# Fitting a nanobody around a tryptophan and its charged neighbors

A tryptophan flanked by lysine and arginine poses a mixed chemical problem. Its flat ring invites nonpolar cover, while its neighbors end in positive charges that need water or polar partners. Here such a helical patch lies beside a β-strand, whose backbone offers hydrogen bonds of its own.

The target is a large polyvalent protein associated domain-containing protein from Eubacteriales, possibly just one domain of it: MSDIEEILAALTPKWFDRATVYTGSEGEFRYRFRREKETVSAAVYTRLCYEKAEDVEEREFPRDEQGVESLRQWVAERYQSFLSSNKG

The starting binder is a 118-residue nanobody: QVQLQESGGGLVQAGGSLRLSCAASGTISIINLIGWYRQAPGKERELVAGIFRDGDTEYADSVKSRFTISRDNAKNTVYLQMNSLKPEDTAVYYCAAYSTPGRIRAYWGQGTQVTVSS

All structures and outcomes here are computed, and none has been tested experimentally. Residues are numbered sequentially along each chain, without an antibody numbering scheme, and mutations are always in the binder. Each mutant is built on and compared with the incumbent, the best design so far.

## CDR3 around target W15

Y98W enlarges a CDR3 tyrosine that rests against target A10 and W15 and hydrogen bonds to the backbone of target E6. The mutant ranks far lower. It has no reliable placement on the target, perhaps because the wider indole cannot fit where the tyrosine ring sits.

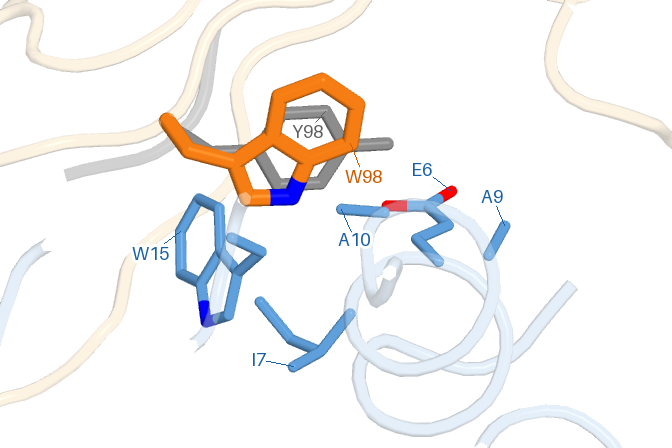
Y98W near target E6, A10 and W15, with the old side chain in gray, the new one in orange and target residues in blue. The close-ups each come from a single predicted structure, whose polar contacts are dashed; the description keeps to bonds found in a majority of the models.

Next door, S99W replaces a serine that only grazes target W15. This is computed to be strongly unfavorable, and the model cannot settle on a bound arrangement. With so little contact to lose, the trouble may be that a bulky ring disturbs the loop itself.

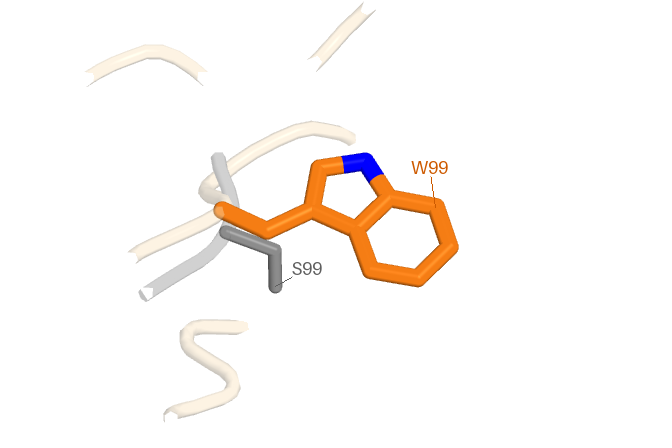
S99W, with no target residue near enough to be drawn.

D54Q/D56Q/T100F/R103L changes two loops at once. In CDR2, D54 forms a salt bridge with target R18, and D56 with target K14 and R18. In CDR3, T100 lies against target W15 and Y22, while R103 hydrogen bonds to target S25. The combination comes out far behind in the prediction, with no dependable docking. Removing the negative charges is a plausible cause, but the mutations cannot be judged separately.

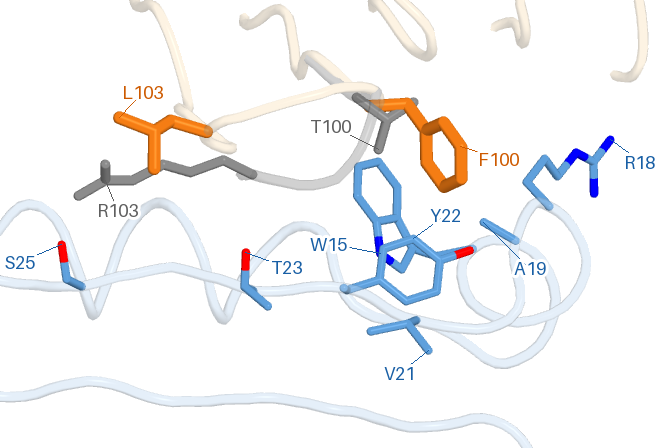
R103L and T100F, overlaid on the incumbent's pose, near target W15, R18, Y22, T23 and S25.

T100V swaps a hydroxyl for a methyl group in the threonine touching target W15 and Y22. The mutant is inferior by the score. Valine keeps both partners, and binder I104 picks up target T23, so the contacts do not explain the drop. Extra hydrophobicity at the same size appears not to be enough.

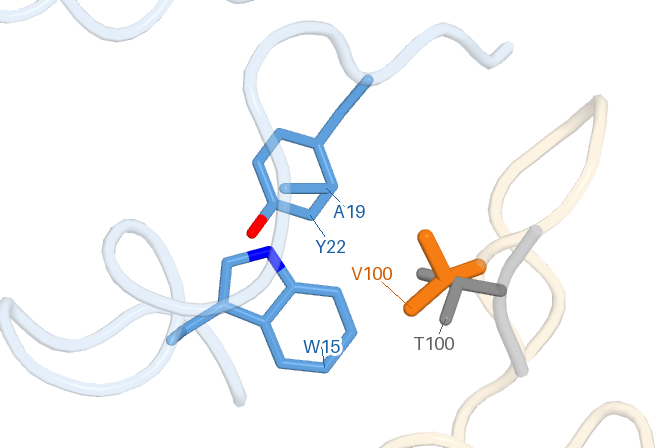
T100V beside target W15, A19 and Y22.

T100W puts a much larger side chain against the same target pair, W15 and Y22. It is predicted to bind more tightly and becomes the incumbent. The indole retains both contacts and extends to target R18, while binder I104 gains target T23 and loses target F33. Reach is the likely advantage, since a broad ring can lie against aromatic neighbors and an arginine side chain together.

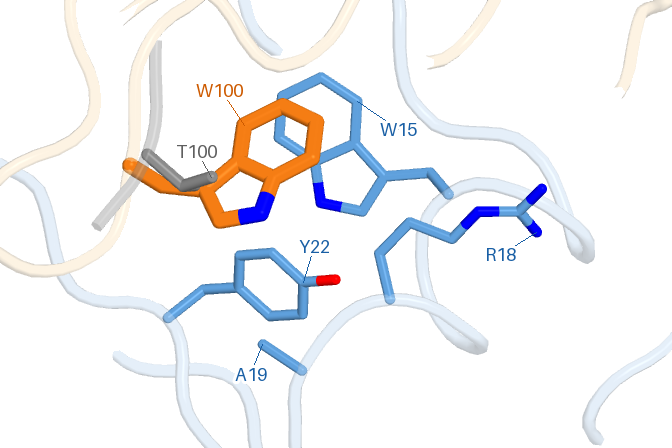
T100W among target W15, R18, A19 and Y22.

## CDR2 and the CDR3 turn

With W100 in place, D56Y replaces the aspartate that leans on target K14 and pairs with the charges of both K14 and R18. The prediction puts it far behind, and no convincing complex emerges. Tyrosine can stack against basic side chains, but that probably cannot substitute for a compact carboxylate serving both.

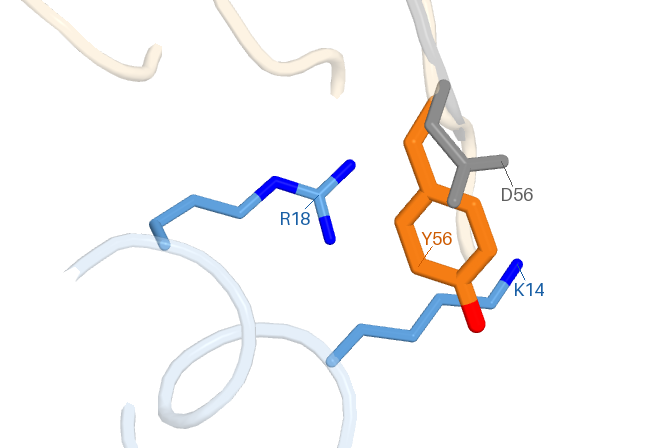
D56Y, overlaid on the incumbent's pose, beside target K14 and R18.

G102P stiffens CDR3 at a glycine that, in the incumbent, just brushes target T23. The result ranks much lower. Proline makes a backbone hydrogen bond to T23, but binder I104 no longer packs against that residue. Glycine allows backbone angles that proline forbids, and the loop may need them to sit well along the target strand.

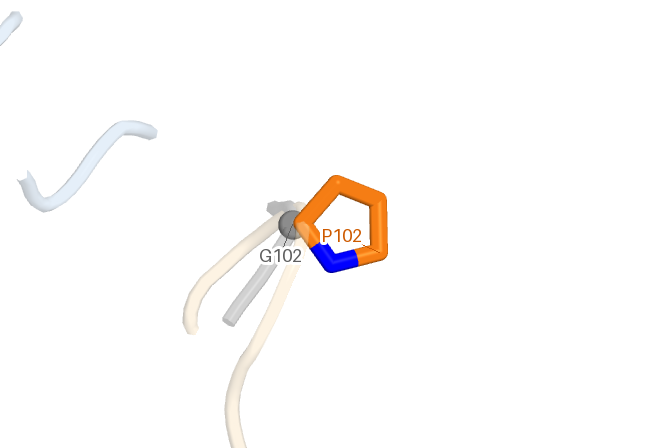
G102P, with no target residue within drawing range.

F52S removes a CDR2 ring that lies across target K14, W15 and R18. The change is computed to be highly unfavorable, leaving the binding geometry uncertain. Phenylalanine presumably covers both the tryptophan and the hydrocarbon stems of its charged neighbors, a surface that serine is too small and polar to span.

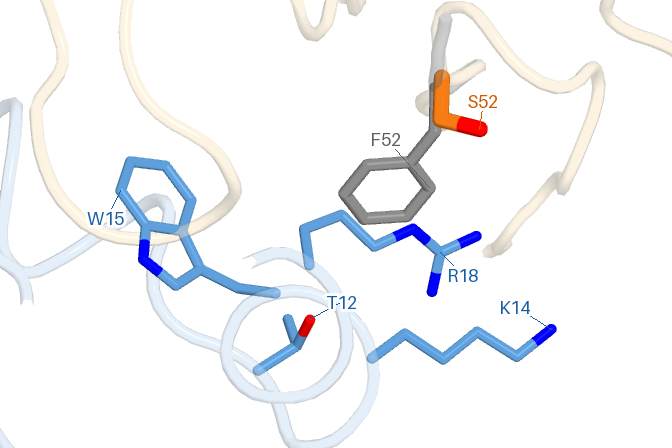
F52S, overlaid on the incumbent's pose, facing target T12, K14, W15 and R18.

## The nonpolar center and its rim

I30R/Y98F/W100Y/P101G alters two contact residues: Y98, against target A10 and W15, and W100, against target W15, R18 and Y22. Neither I30 nor P101 touches the target consistently. The mutant ranks about level with the incumbent, which stays. F98 and Y100 keep their predecessors' partners, while R30 and G101 remain out of steady contact. These aromatic swaps seem tolerable in this combination, though gains and losses could be canceling.

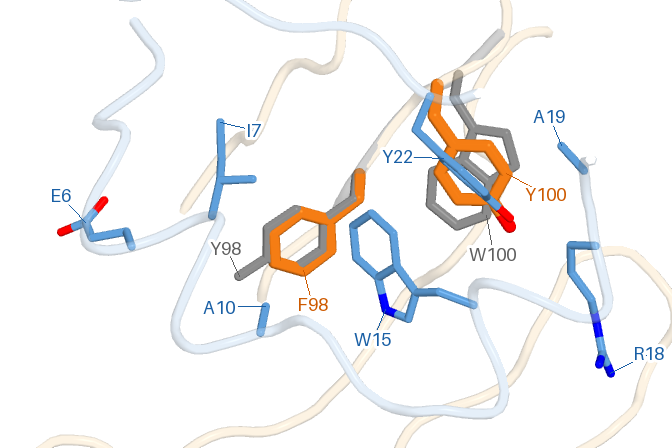
W100Y and Y98F near target A10, W15, R18 and Y22.

I104F enlarges an isoleucine nestled among target I7, W15, Y22 and T23, with a backbone-to-backbone hydrogen bond to T23. It is predicted to bind much more weakly. The ring keeps I7, W15 and the hydrogen bond, but trades packing on Y22 and T23 for target L11 and F33.

Elsewhere, binder R45 gains target M1 and binder Y37 loses target A10. Binder W100 gains a hydrogen bond to target Y22 but lets go of target R18. The larger side chain seems to shift the surrounding interface, so its new contacts come at the expense of the overall fit.

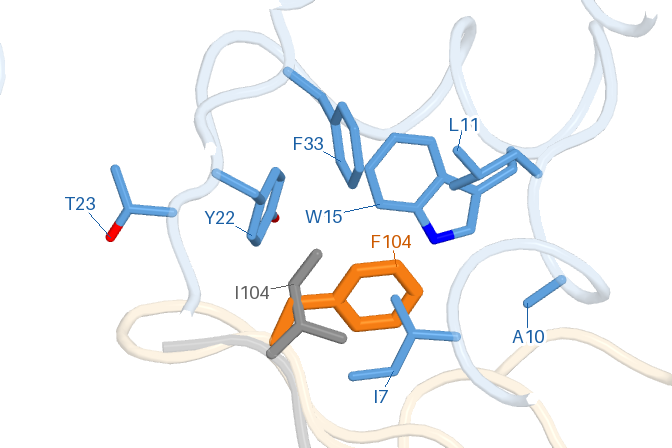
I104F among target I7, L11, W15, Y22, T23 and F33.

D54N turns the carboxylate paired with target R18 into an amide of nearly the same shape. This mutant is far inferior by the score, and the model finds no trustworthy way to dock it. Because the size barely changes, the lost negative charge is the likeliest explanation.

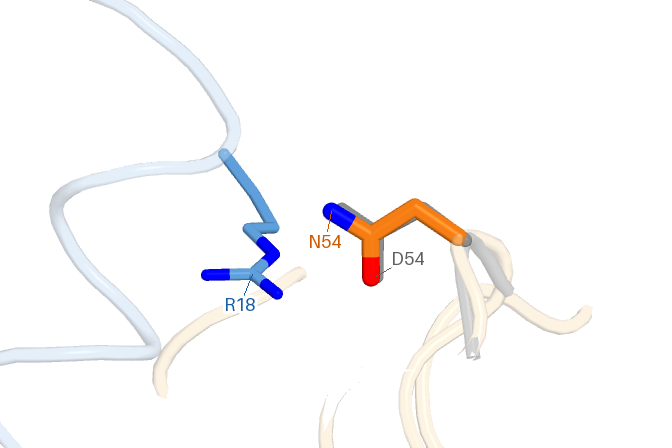
D54N, overlaid on the incumbent's pose, next to target R18.

Y98F, now alone, removes the hydroxyl from the ring against target A10 and W15. In the incumbent, this tyrosine no longer makes its original hydrogen bond to target E6. The mutant comes out ahead in the prediction and takes over as incumbent.

F98 keeps both packing partners, and binder R45 gains contact with target M1. A single ring appears to suit this space, and shedding a hydroxyl with no target partner may lower the cost of burying it. The earlier tie suggests that the accompanying mutations there offset this benefit.

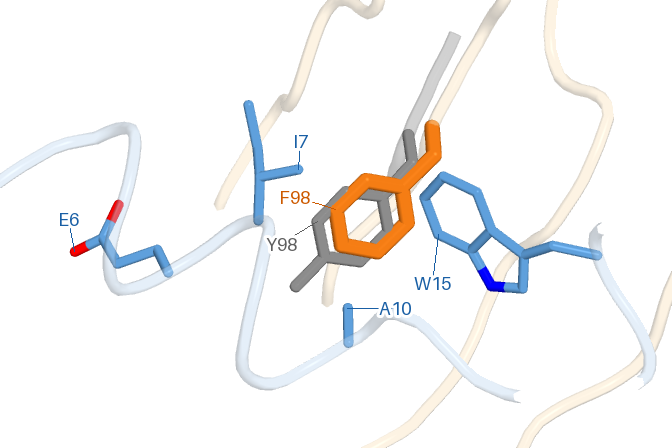
Y98F beside target E6, I7, A10 and W15.

## CDR1 and the neighboring loops

On the design carrying F98 and W100, L33I moves the branch point of a CDR1 leucine that touches target W15. It ranks lower. Isoleucine still reaches W15, so the contacts offer no clear explanation, although branching nearer the backbone could subtly worsen the fit.

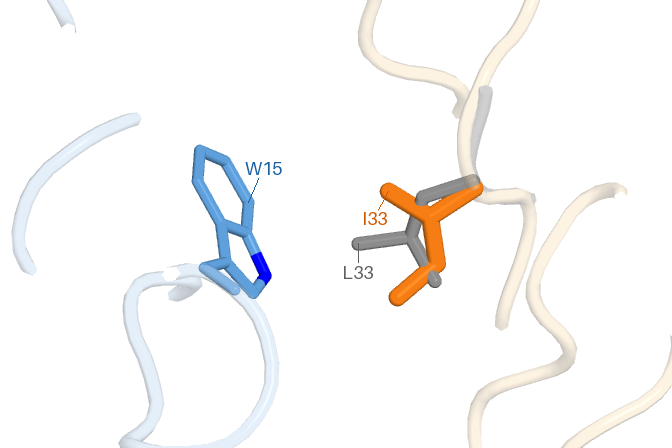
L33I next to target W15.

L33I/F52L/D54E/D56N combines that swap at target W15 with changes to the ring spanning target K14, W15 and R18 and to the aspartates paired with K14 and R18. The set is computed to be very unfavorable and yields no credible bound structure. It shrinks a ring, lengthens one acid and neutralizes another, and any of these could add to the cost already seen for L33I.

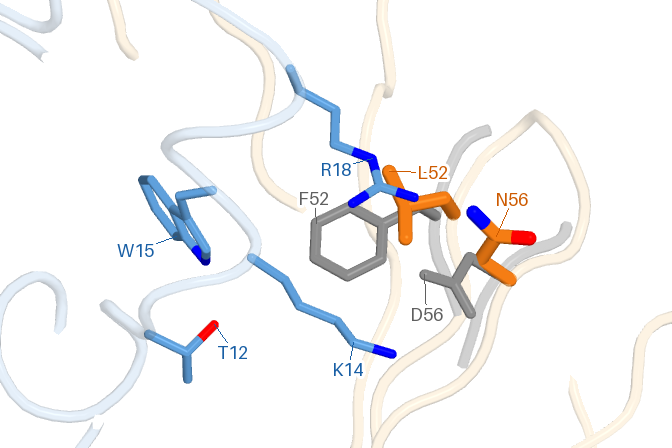
F52L and D56N, overlaid on the incumbent's pose, near target T12, K14, W15 and R18.

In I30R/I34T/P101R/R103D, only R103 starts with a steady target contact, its hydrogen bond to S25. The mutant is superior by the score, and all four mutations are carried forward. D103 hydrogen bonds to target T23 as well as S25 and packs against target T23 and G24, while binder R45 loses target M1. R30, T34 and R101 make no lasting contact.

A short carboxylate may suit the strand's hydroxyl groups better than a long arginine does. R103D is never tested alone, however, and the other mutations could contribute through loop shape or overall charge.

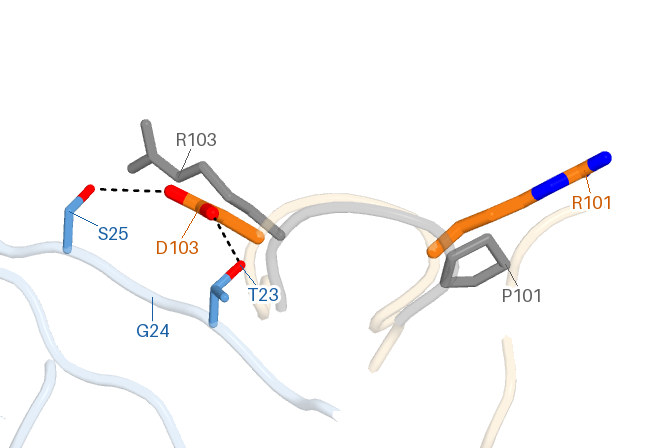
R103D and P101R, with target T23, G24 and S25.

D54Y/D56Q/W100M/G102S replaces the aspartates that engage target K14 and R18, the indole against target W15, R18 and Y22, and the glycine skimming target T23. It falls far behind the new incumbent in the prediction, with its position on the target unresolved. That agrees with the earlier single mutations of the aspartates, but leaves the separate effects of M100 and S102 unknown.

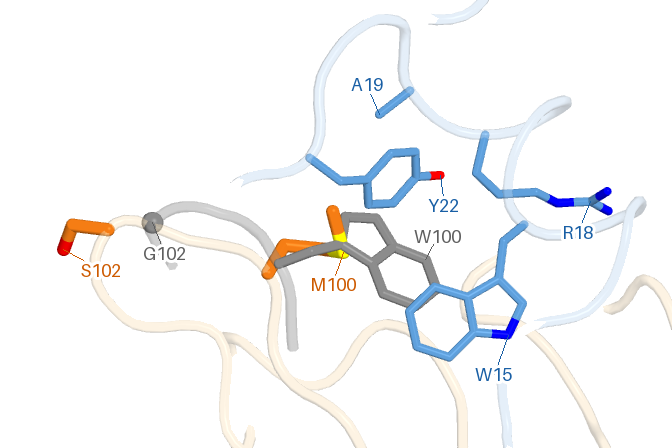
W100M and G102S, overlaid on the incumbent's pose, near target W15, R18, A19 and Y22.

## What this target asks of a binder

The best design carries I30R/I34T/Y98F/T100W/P101R/R103D. It ranks far above the start and has a confidently predicted interface.

Its sequence is: QVQLQESGGGLVQAGGSLRLSCAASGTISRINLTGWYRQAPGKERELVAGIFRDGDTEYADSVKSRFTISRDNAKNTVYLQMNSLKPEDTAVYYCAAFSWRGDIRAYWGQGTQVTVSS

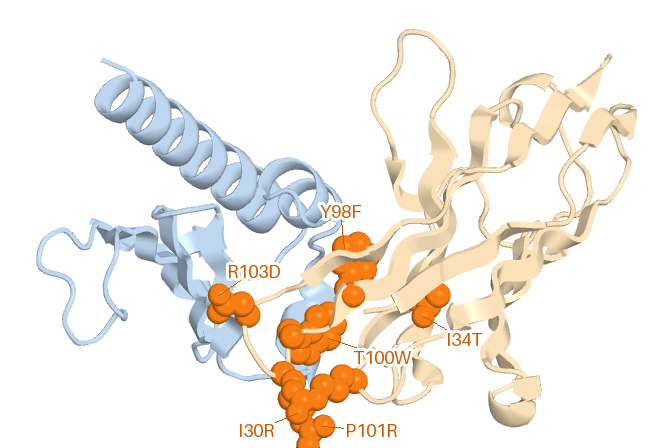
The final complex, with the target in pale blue, the binder in pale orange and side chains that differ from the start as orange spheres.

The predictions favor surrounding target W15 with nonpolar side chains of particular shapes: leucine at binder position 33, phenylalanine at 52 and 98, and isoleucine at 104. Position 100 does best with a large aromatic that also reaches target R18 and Y22.

Around this center, they favor aspartates at binder positions 54 and 56, opposite target K14 and R18. Along the target strand, the preferred design keeps G102 and the backbone hydrogen bond from I104 to target T23. Its D103 meets target T23 and S25, though the evidence for that residue comes only from a combined mutant. Binder E58 at target T12, and binder R45 and W108 at target E6, add polar contacts that remain untested by mutation.

The predictions argue against neutralizing either CDR2 aspartate, shrinking F52 to serine, putting proline at 102, or adding bulk at 98, 99 or 104. A larger ring is favored only where it appears to extend the existing fit, as at position 100.